# A nanobody against a polyhydroxyalkanoic acid system protein

The target is a polyhydroxyalkanoic acid system protein from Myxococcota.

Target sequence: MKTHKIPHDLDLDLAKLAARKAAEAYGERFAEYNYKANWVRDDRVELSFEVMGKRLDGAMTVKPRQLDLELDVPFMFRPFQSKAISLIEREALSWIEKARKGELS

Starting nanobody, numbered sequentially along the chain: EVQLVESGGGLVQPGRSLTLSCAASGFTFSTNLMGWYRQAPGKQRELVAAILIELGTYADSVKGRFTISRDNAKNSIYLQMNSLRPEDTALYYCARIVYESETREYPYWGQGTQVTVSS

Backbone model:
């Protein structure tokens, strides 16, 4: 498993709020994939999806100047992993921008 | 029973565009890996594009020209084919892609729709 790092320039408390708002928004968007988000610490959420009877697992850790993304996908879905990382990074940067503009609510 | 019905094929000139459609039934569409294969005369069937959730992957020969998409409400996938070339001429198959093992694909596909790119 490889950690992907996404830089941010937000205050840590604001970065944590942005992550919680994002996780909540994706709960609605991905409900049909049995999306689950479980906050195991104030700064870390564990995520899962189900497709084709297989779990796709990940985690996001909110650090002072970066987000750490971890993905653990079955080998058969490996061709999609870099695409997933790219999409998640684009979404994370979008949420960072929303937070910077005061638009999280 | 799994059914996959392709449409949208035809004869077009090089450089033009076509959109292929595939209606699926007989399985839970949204949670399945779907794709497009093609078979040119004298060649083996090859994967062109695949889509998981909303994430698409492509064969190198079509990257930047073809876009796969899905509409879960309509149980359908699409292949937008731009900048078509004579070498894209093939019978195109919609597929539900399953795996017998971690490394062995076992696709189910329909009858195909013909795309011919010729002057």
């Amino acid at each position: 498993m490889k950690t992907h790092k996404i830089p941010h320039d937000l205050d840590l408390d604001l970065a944590k709020l942005a992550a919680r708002k994002a996780a909540e928004a994706y709960g609605e968007r991905f409900a049909e994939y049995n999306y689950k988000a479980n906050w195991v610490r104030d700064d870390r959420v564990e995520l899962s999806f189900e497709v084709m009877g297989k779990r796709l697992d990940g985690a996001m850790t909110v650090k002072p100047r970066q987000l750490d993304l971890e993905l653990d996908v079955p080998f058969m879905f490996r061709p999609f992993q870099s695409k997933a990382i790219s999409l998640i990074e684009r979404e994370a940067l979008s949420w960072i921008e929303k937070a910077r503009k005061g638009e999280l609510s | 029973e799994v059914q996959l019905v392709e449409s949208g094929g035809g004869l077009v000139q090089p450089g033009r565009s076509l959109t292929l459609s595939c209606a699926a039934s007989g399985f839970t569409f949204s949670t399945n890996l779907m794709g497009w294969y093609r078979q040119a005369p004298g060649k083996q069937r090859e994967l062109v594009a695949a889509i998981l959730i909303e994430l698409g992957t492509y064969a190198d020969s079509v990257k930047g020209r073809f876009t796969i998409s899905r509409d879960n409400a309509k149980n359908s996938i699409y292949l937008q084919m731009n900048s078509l070339r004579p070498e894209d001429t093939a019978l195109y198959y919609c597929a539900r892609i399953v795996y017998e093992s971690e490394t062995r694909e076992y696709p189910y596909w329909g009858q195909g729709t013909q795309v011919t790119v010729s002057s």

All structures and binding effects described here are computed predictions, and experiments might show otherwise.

## CDR1, CDR2 and the target's helices

With S30K+I53G in place, binding is predicted to be weaker than for the starting design, which remains the template for further edits. Binder S30 hydrogen-bonds to target E32 and, through its backbone, to target Y33; lysine trades these bonds for a salt bridge to E32. Glycine gives up the packing of I53 against target Y33 and V51, and binder T31 and N72 also lose hydrogen bonds. The new charge pair apparently cannot repay these losses.

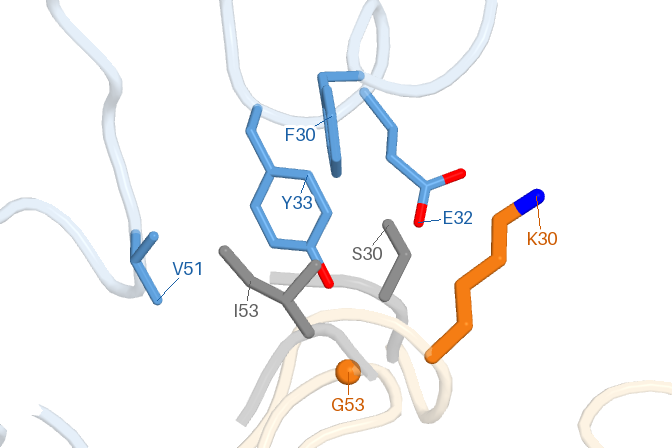
S30K+I53G beside target F30, E32, Y33 and V51, with old side chains gray, new ones orange and target residues blue. Throughout, dashed lines are the polar contacts of just the one model drawn; the text follows the consensus of the predictions, so the two can differ.

In short, the prediction for S30I+L52Y+L55K is far worse. In the template, binder L52 and L55 lie against a largely nonpolar surface around target F80. The candidate cannot be placed reliably, so its contacts are unknown, but a larger ring and a charge may suit that surface poorly, and isoleucine lacks the hydroxyl of S30.

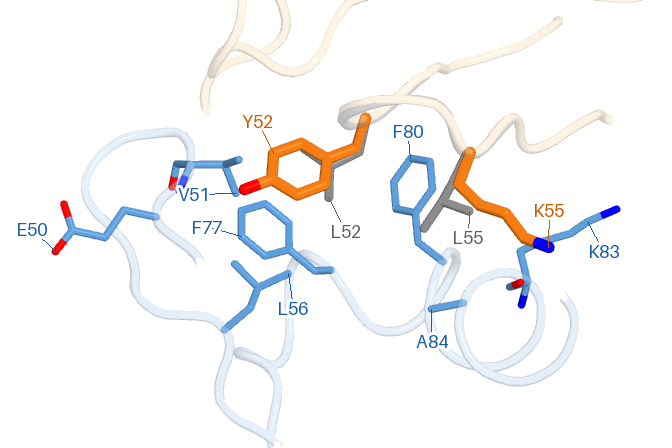
L52Y+L55K laid onto the template's pose, near target V51, F77, F80 and K83.

With T31D+L33I, the binder is expected to hold the target about as firmly, and the template is kept. D31 still hydrogen-bonds to the backbone of target M52, while I33 adds target F77 to the leucine's partners, M52 and F80. Contacts lost at binder S30, I53 and E54 may offset that gain.

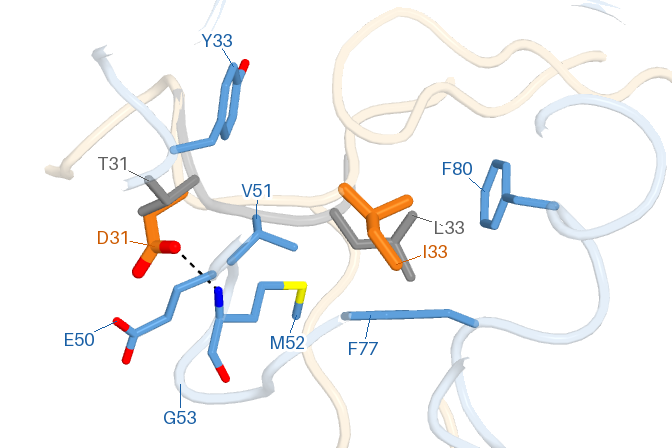
T31D+L33I beside target Y33, M52, F77 and F80.

The complex bearing L55R+Y99F is modelled as far looser than the template's, with no dependable binding geometry. Y99F removes a hydroxyl from a ring resting on target M76. L55R again puts a positive charge where leucine meets target F80, K83, A84 and L87, making it the likelier cause, though neither edit is tested alone.

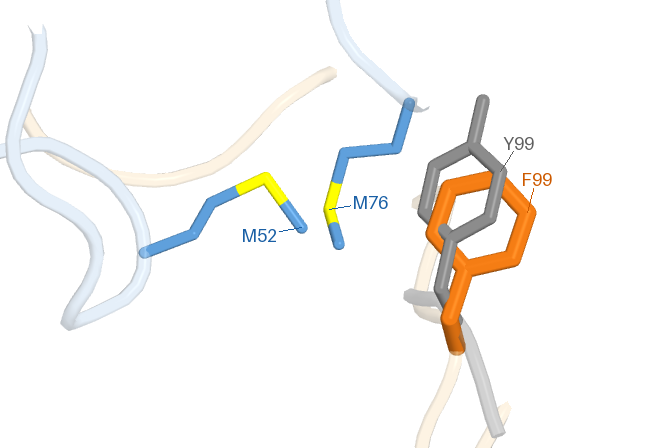
Y99F laid onto the template's pose, near target M52 and M76.

With N32A+E54G in place, predicted binding is weaker, and the binder's position is uncertain. Binder N32 only grazes target M52, whereas E54 forms a salt bridge with target R29 and leans on L87. Glycine can do neither, which plausibly contributes to the loss.

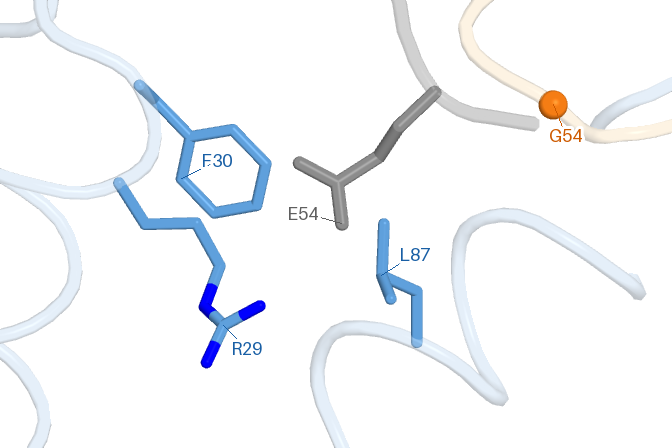
E54G beside target R29, F30 and L87.

## The loops around target F75 to F80

In a word, the prediction for T57I+Y99F is better, and this candidate becomes the template. The partners are unchanged: target P79 and F80 for binder position 57, and target M76 for position 99. Both edits remove a hydroxyl beside nonpolar side chains, which may make burial easier, although their contributions cannot be separated.

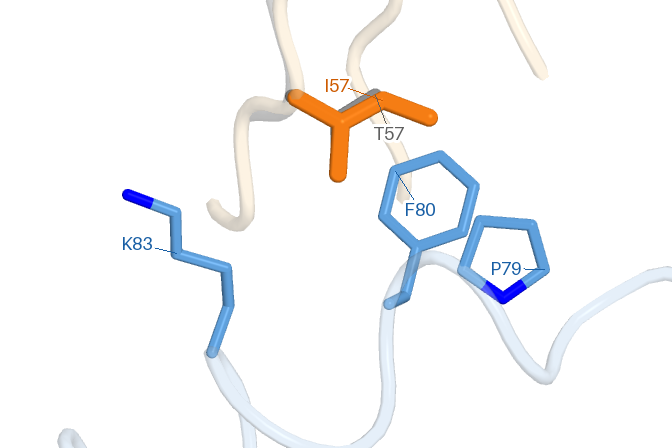
T57I beside target P79, F80 and K83.

With L33D+E102I, the binder is predicted to hold the target far less firmly, and no reliable complex emerges. Binder L33 sits against target M52 and F80, where a carboxylate would probably be costly to bury. Isoleucine also lacks the polar side chain of E102, which in this template hydrogen-bonds to the backbone of target F75.

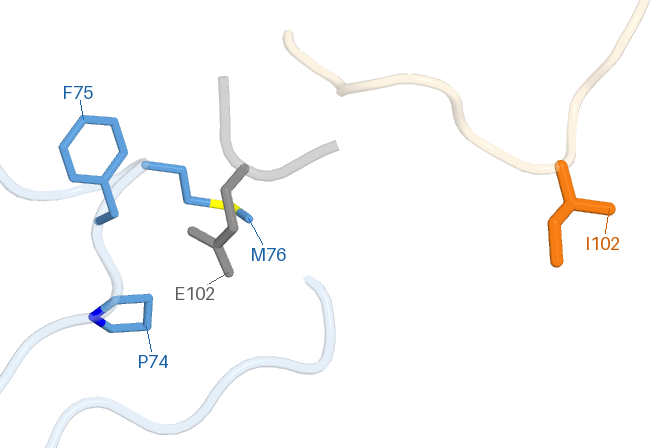
E102I laid onto the template's pose, near target P74, F75 and M76.

The complex bearing L55Y+E102F+T103F is expected to be far looser, and its geometry is unresolved. Binder E102 and T103 both touch target F75, so aromatic replacements might seem suitable. However, phenylalanine cannot reproduce a polar side-chain contact, and tyrosine may be too bulky where L55 fits against the target helix.

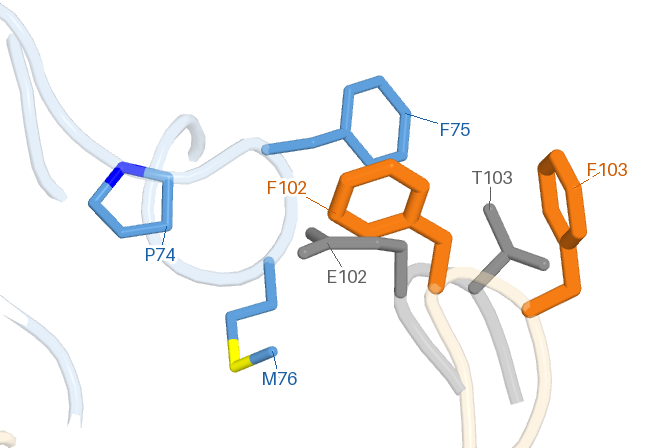
E102F+T103F laid onto the template's pose, near target P74, F75 and M76.

With T31D+I57R+P107V in place, computed binding is weaker. D31 keeps a hydrogen bond to the backbone of target M52, and R57 still lies on target P79 and F80, though its charge may suit them less than isoleucine does. Binder position 107 has no lasting contact before or after, but T103 leaves target F75, perhaps because removing the proline alters CDR3.

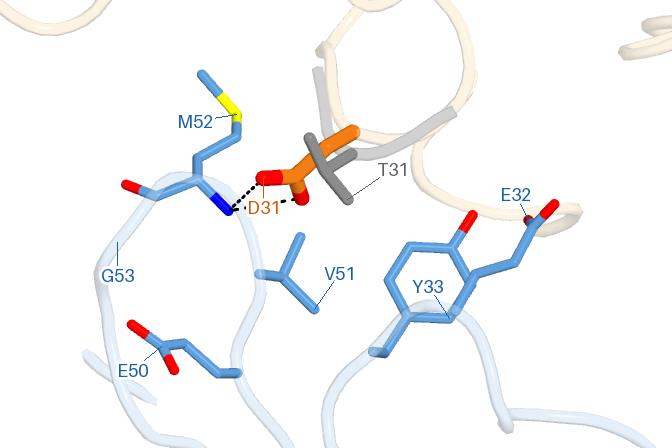
T31D beside target Y33, V51 and M52.

Put briefly, I57F+V98L+E102F is predicted to be far worse. In the template, I57 covers target P79 and F80, V98 skims target M52, and E102 bonds to the backbone of target F75. Enlarging them all may crowd the interface, but there is no trustworthy structure to confirm this.

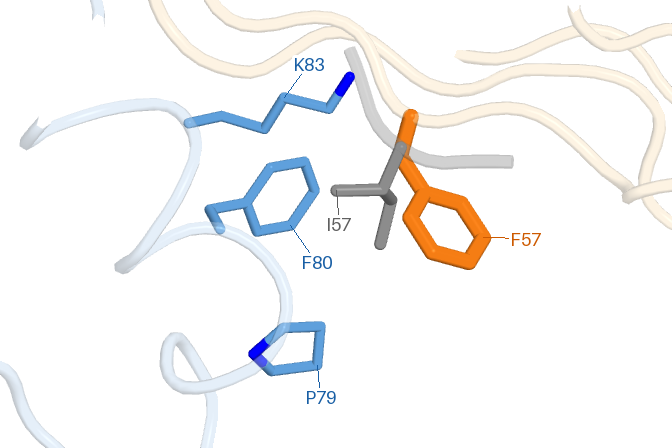
I57F beside target P79, F80 and K83.

With I51Y+L52F+I57Y, the modelled binder holds the target far less firmly and has no clear placement. The replaced residues all lie near target F80, with L52 also touching target V51 and F77. A cluster of new rings probably overfills a region that aliphatic side chains already fit.

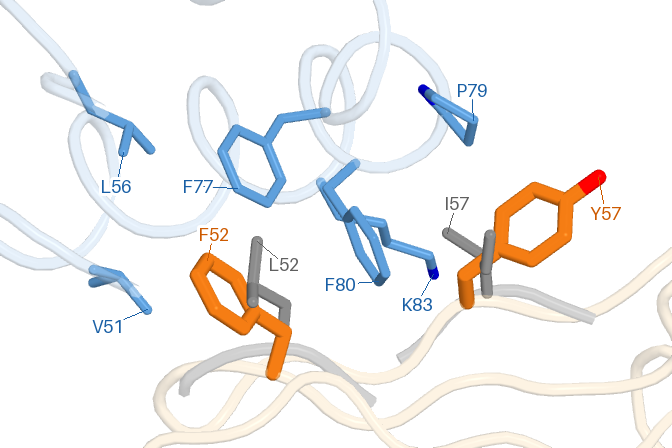
L52F+I57Y beside target V51, F77, P79 and F80.

## The edges of the interface

The complex bearing F29V+T103D is predicted to be tighter, and this candidate becomes the template. Binder position 29 makes no persistent contact in either form, and D103 touches target F75 as threonine did. The changes lie elsewhere: binder I53 and E54 gain target F30, I53 leaves target V51, and T31 shifts from target Y33 to E32, losing its backbone bond to M52. The smaller V29 may let the loops resettle, but neither edit is isolated.

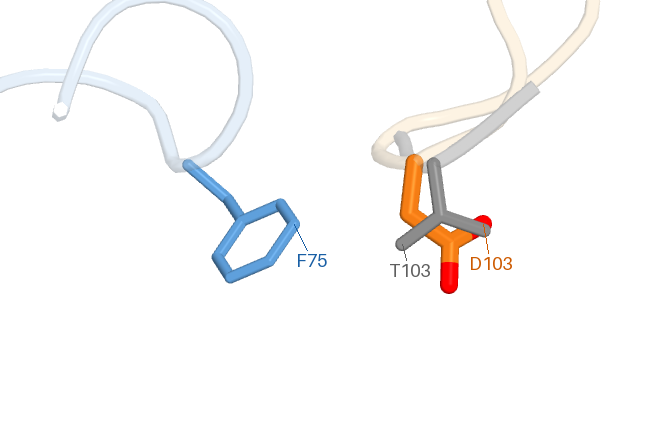
T103D beside target F75.

With G56A+E102D+E105P in place, predicted binding is stronger, and these edits join the template. A56 only brushes target F80 and K83, D102 gives up the glutamate's contacts with target F75 and M76, and position 105 still has no stable contact. Meanwhile, binder F99 gains target M52 and F77, and D103 moves from target F75 to M76. Alanine and proline restrict the backbone, so the benefit may come from loop shape.

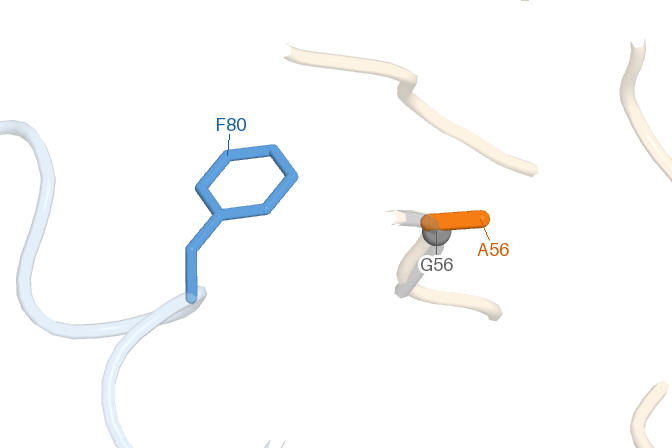
G56A beside target F80.

## Target F80 and the surrounding surface

In a word, the prediction for S30G+L55V+A56K is worse. G30 keeps the backbone hydrogen bond to target Y33 but loses the serine's bond to E32, and the shorter V55 no longer reaches target L87. K56 only grazes target K83, a like charge. Any of these changes could contribute.

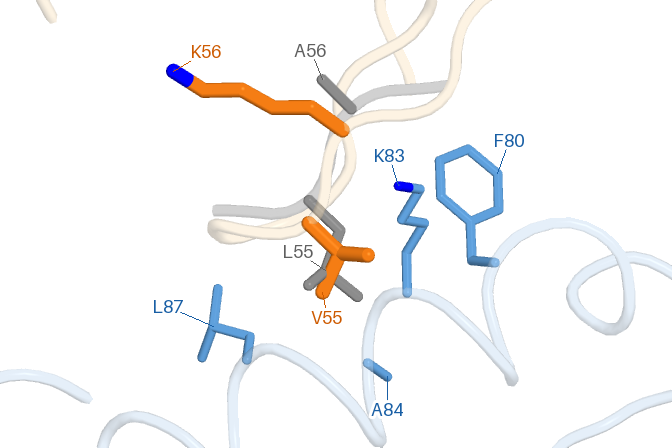
L55V+A56K beside target F80, K83, A84 and L87.

With L33I+I57F, the binder is expected to hold the target far less firmly. I33 adds target F77, and F57 retains target P79 and F80. Despite other small gains, binder F99 loses target M52 and F77, and D103 loses target M76. The edits may thus disturb CDR3 packing, while the ring at 57 could also fit poorly.

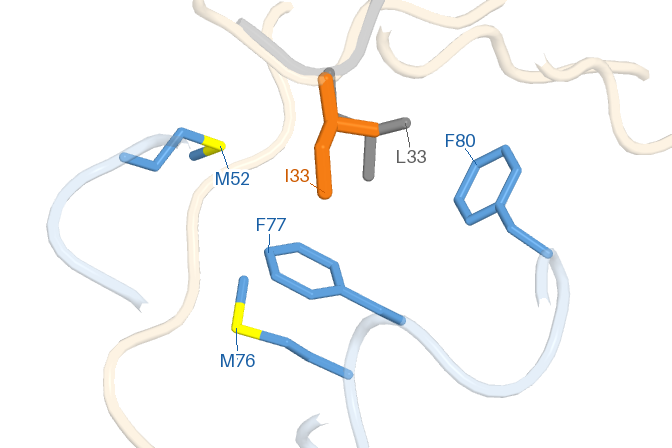
L33I beside target M52, M76, F77 and F80.

The complex bearing I53L+E54F is computed to be far looser. L53 keeps target Y33 but exchanges F30 for V51, and binder T31 leaves target E32. F54 still touches target F30 but cannot form the salt bridge to R29. As with the earlier glycine, the result is consistent with a need for an acid at binder position 54.

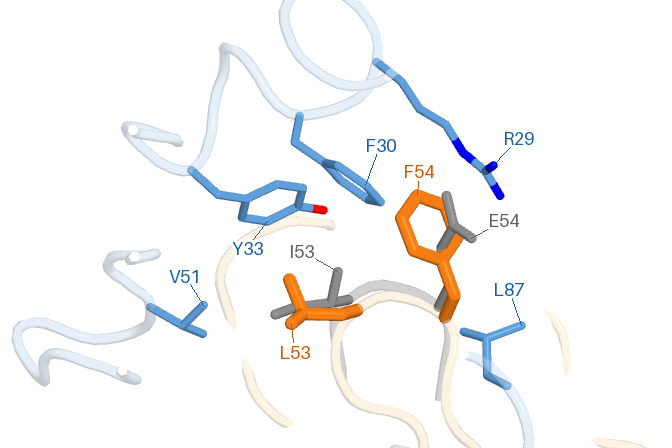
I53L+E54F beside target R29, F30, Y33 and V51.

With A50D+I57Y in place, predicted binding is far weaker. Binder A50 scarcely reaches target F80, whereas aspartate presses a charge against its ring, probably at a cost in lost hydration. Y57 keeps target F80 but loses the isoleucine's contact with P79. Binder K63 also approaches target K83, which may add repulsion.

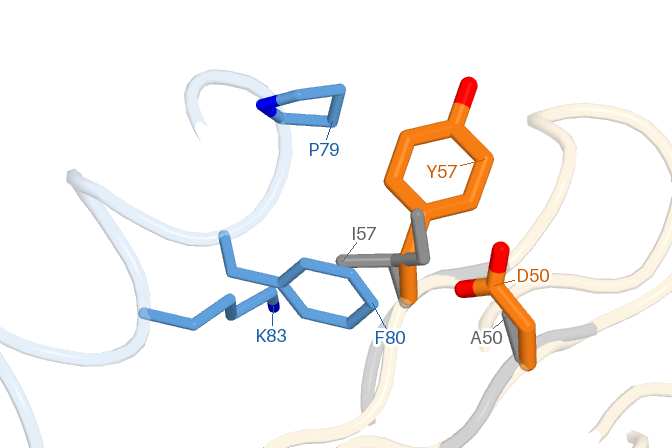
A50D+I57Y beside target P79, F80 and K83.

In brief, I53Y+L55N+F99I is predicted to be far worse, with no credible bound arrangement. Tyrosine adds bulk where I53 meets target F30 and Y33, and asparagine makes the leucine site polar. Isoleucine removes the ring spanning target M52, M76 and F77. Each could plausibly spoil the fit.

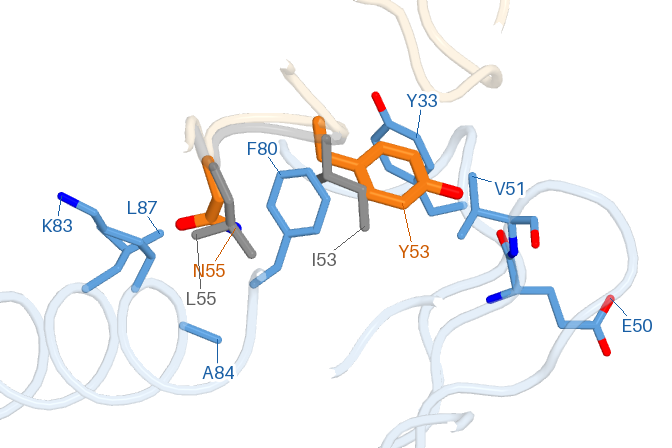
I53Y+L55N laid onto the template's pose, near target Y33, V51, F80 and L87.

With L33I+F99Y+D102E, the modelled binder holds the target less firmly. I33 again reaches target F77, and E102 regains target F75, but Y99 retains only target M76, which binder D103 loses. Similar CDR3 losses accompany L33I+I57F, so I33 may compete with the ring at 99, and the restored hydroxyl need not be the cause.

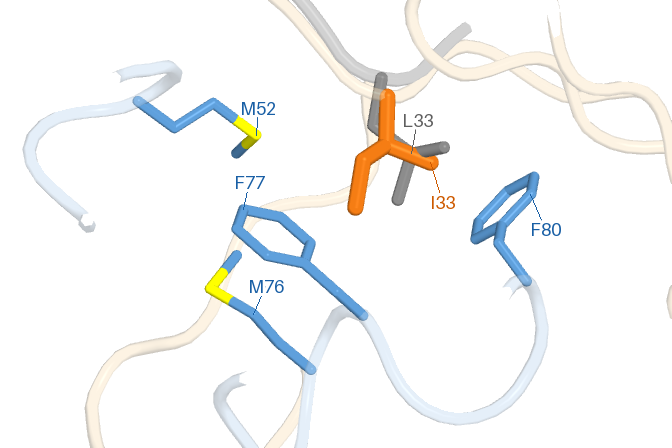
L33I beside target M52, M76, F77 and F80.

## The interface as a whole

The best design carries F29V+G56A+T57I+Y99F+E102D+T103D+E105P. It is predicted to bind far better than the starting nanobody, and its interface is modelled with confidence.

Final sequence: EVQLVESGGGLVQPGRSLTLSCAASGFTVSTNLMGWYRQAPGKQRELVAAILIELAIYADSVKGRFTISRDNAKNSIYLQMNSLRPEDTALYYCARIVFESDDRPYPYWGQGTQVTVSS

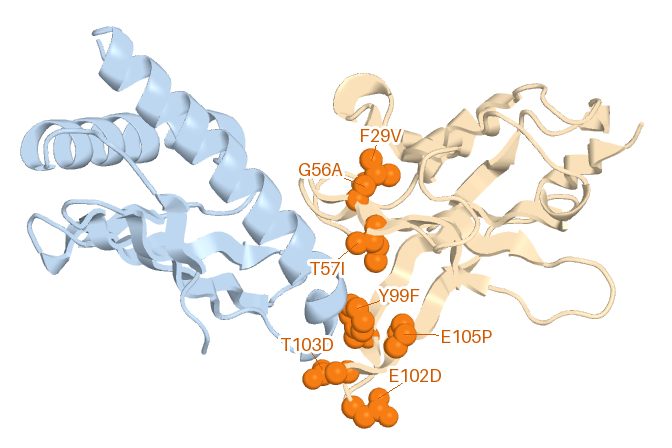
The final complex, with the target pale blue, the binder pale orange and side chains that differ from the start as orange spheres.

The predictions favor medium-sized aliphatic side chains around target F80, which binder L33, L52, L55 and I57 all touch. L33 also reaches target M52, L52 meets target V51 and F77, L55 extends along the target helix to L87, and I57 covers target P79. Beside them, phenylalanine is favored at binder position 99, against target M52, M76 and F77.

Near target R29 to Y33, the preferred chemistry is mixed. Binder S30 hydrogen-bonds to target E32 and Y33, I53 rests on target F30 and Y33, and E54 pairs with target R29. At the edges, the favored design has V29, A56, D102, D103 and P105, which touch the target little and may act through loop shape.

The predictions disfavor charges at binder positions 33, 50, 55 and 57, aromatic rings at 52 to 55 and at 57, large nonpolar residues at 102, and glycine at 30, 53 or 54. Because every candidate combines edits, these preferences are inferences. Together they favor a closely fitting nonpolar core, without added bulk, that keeps its flanking hydrogen bonds and salt bridge.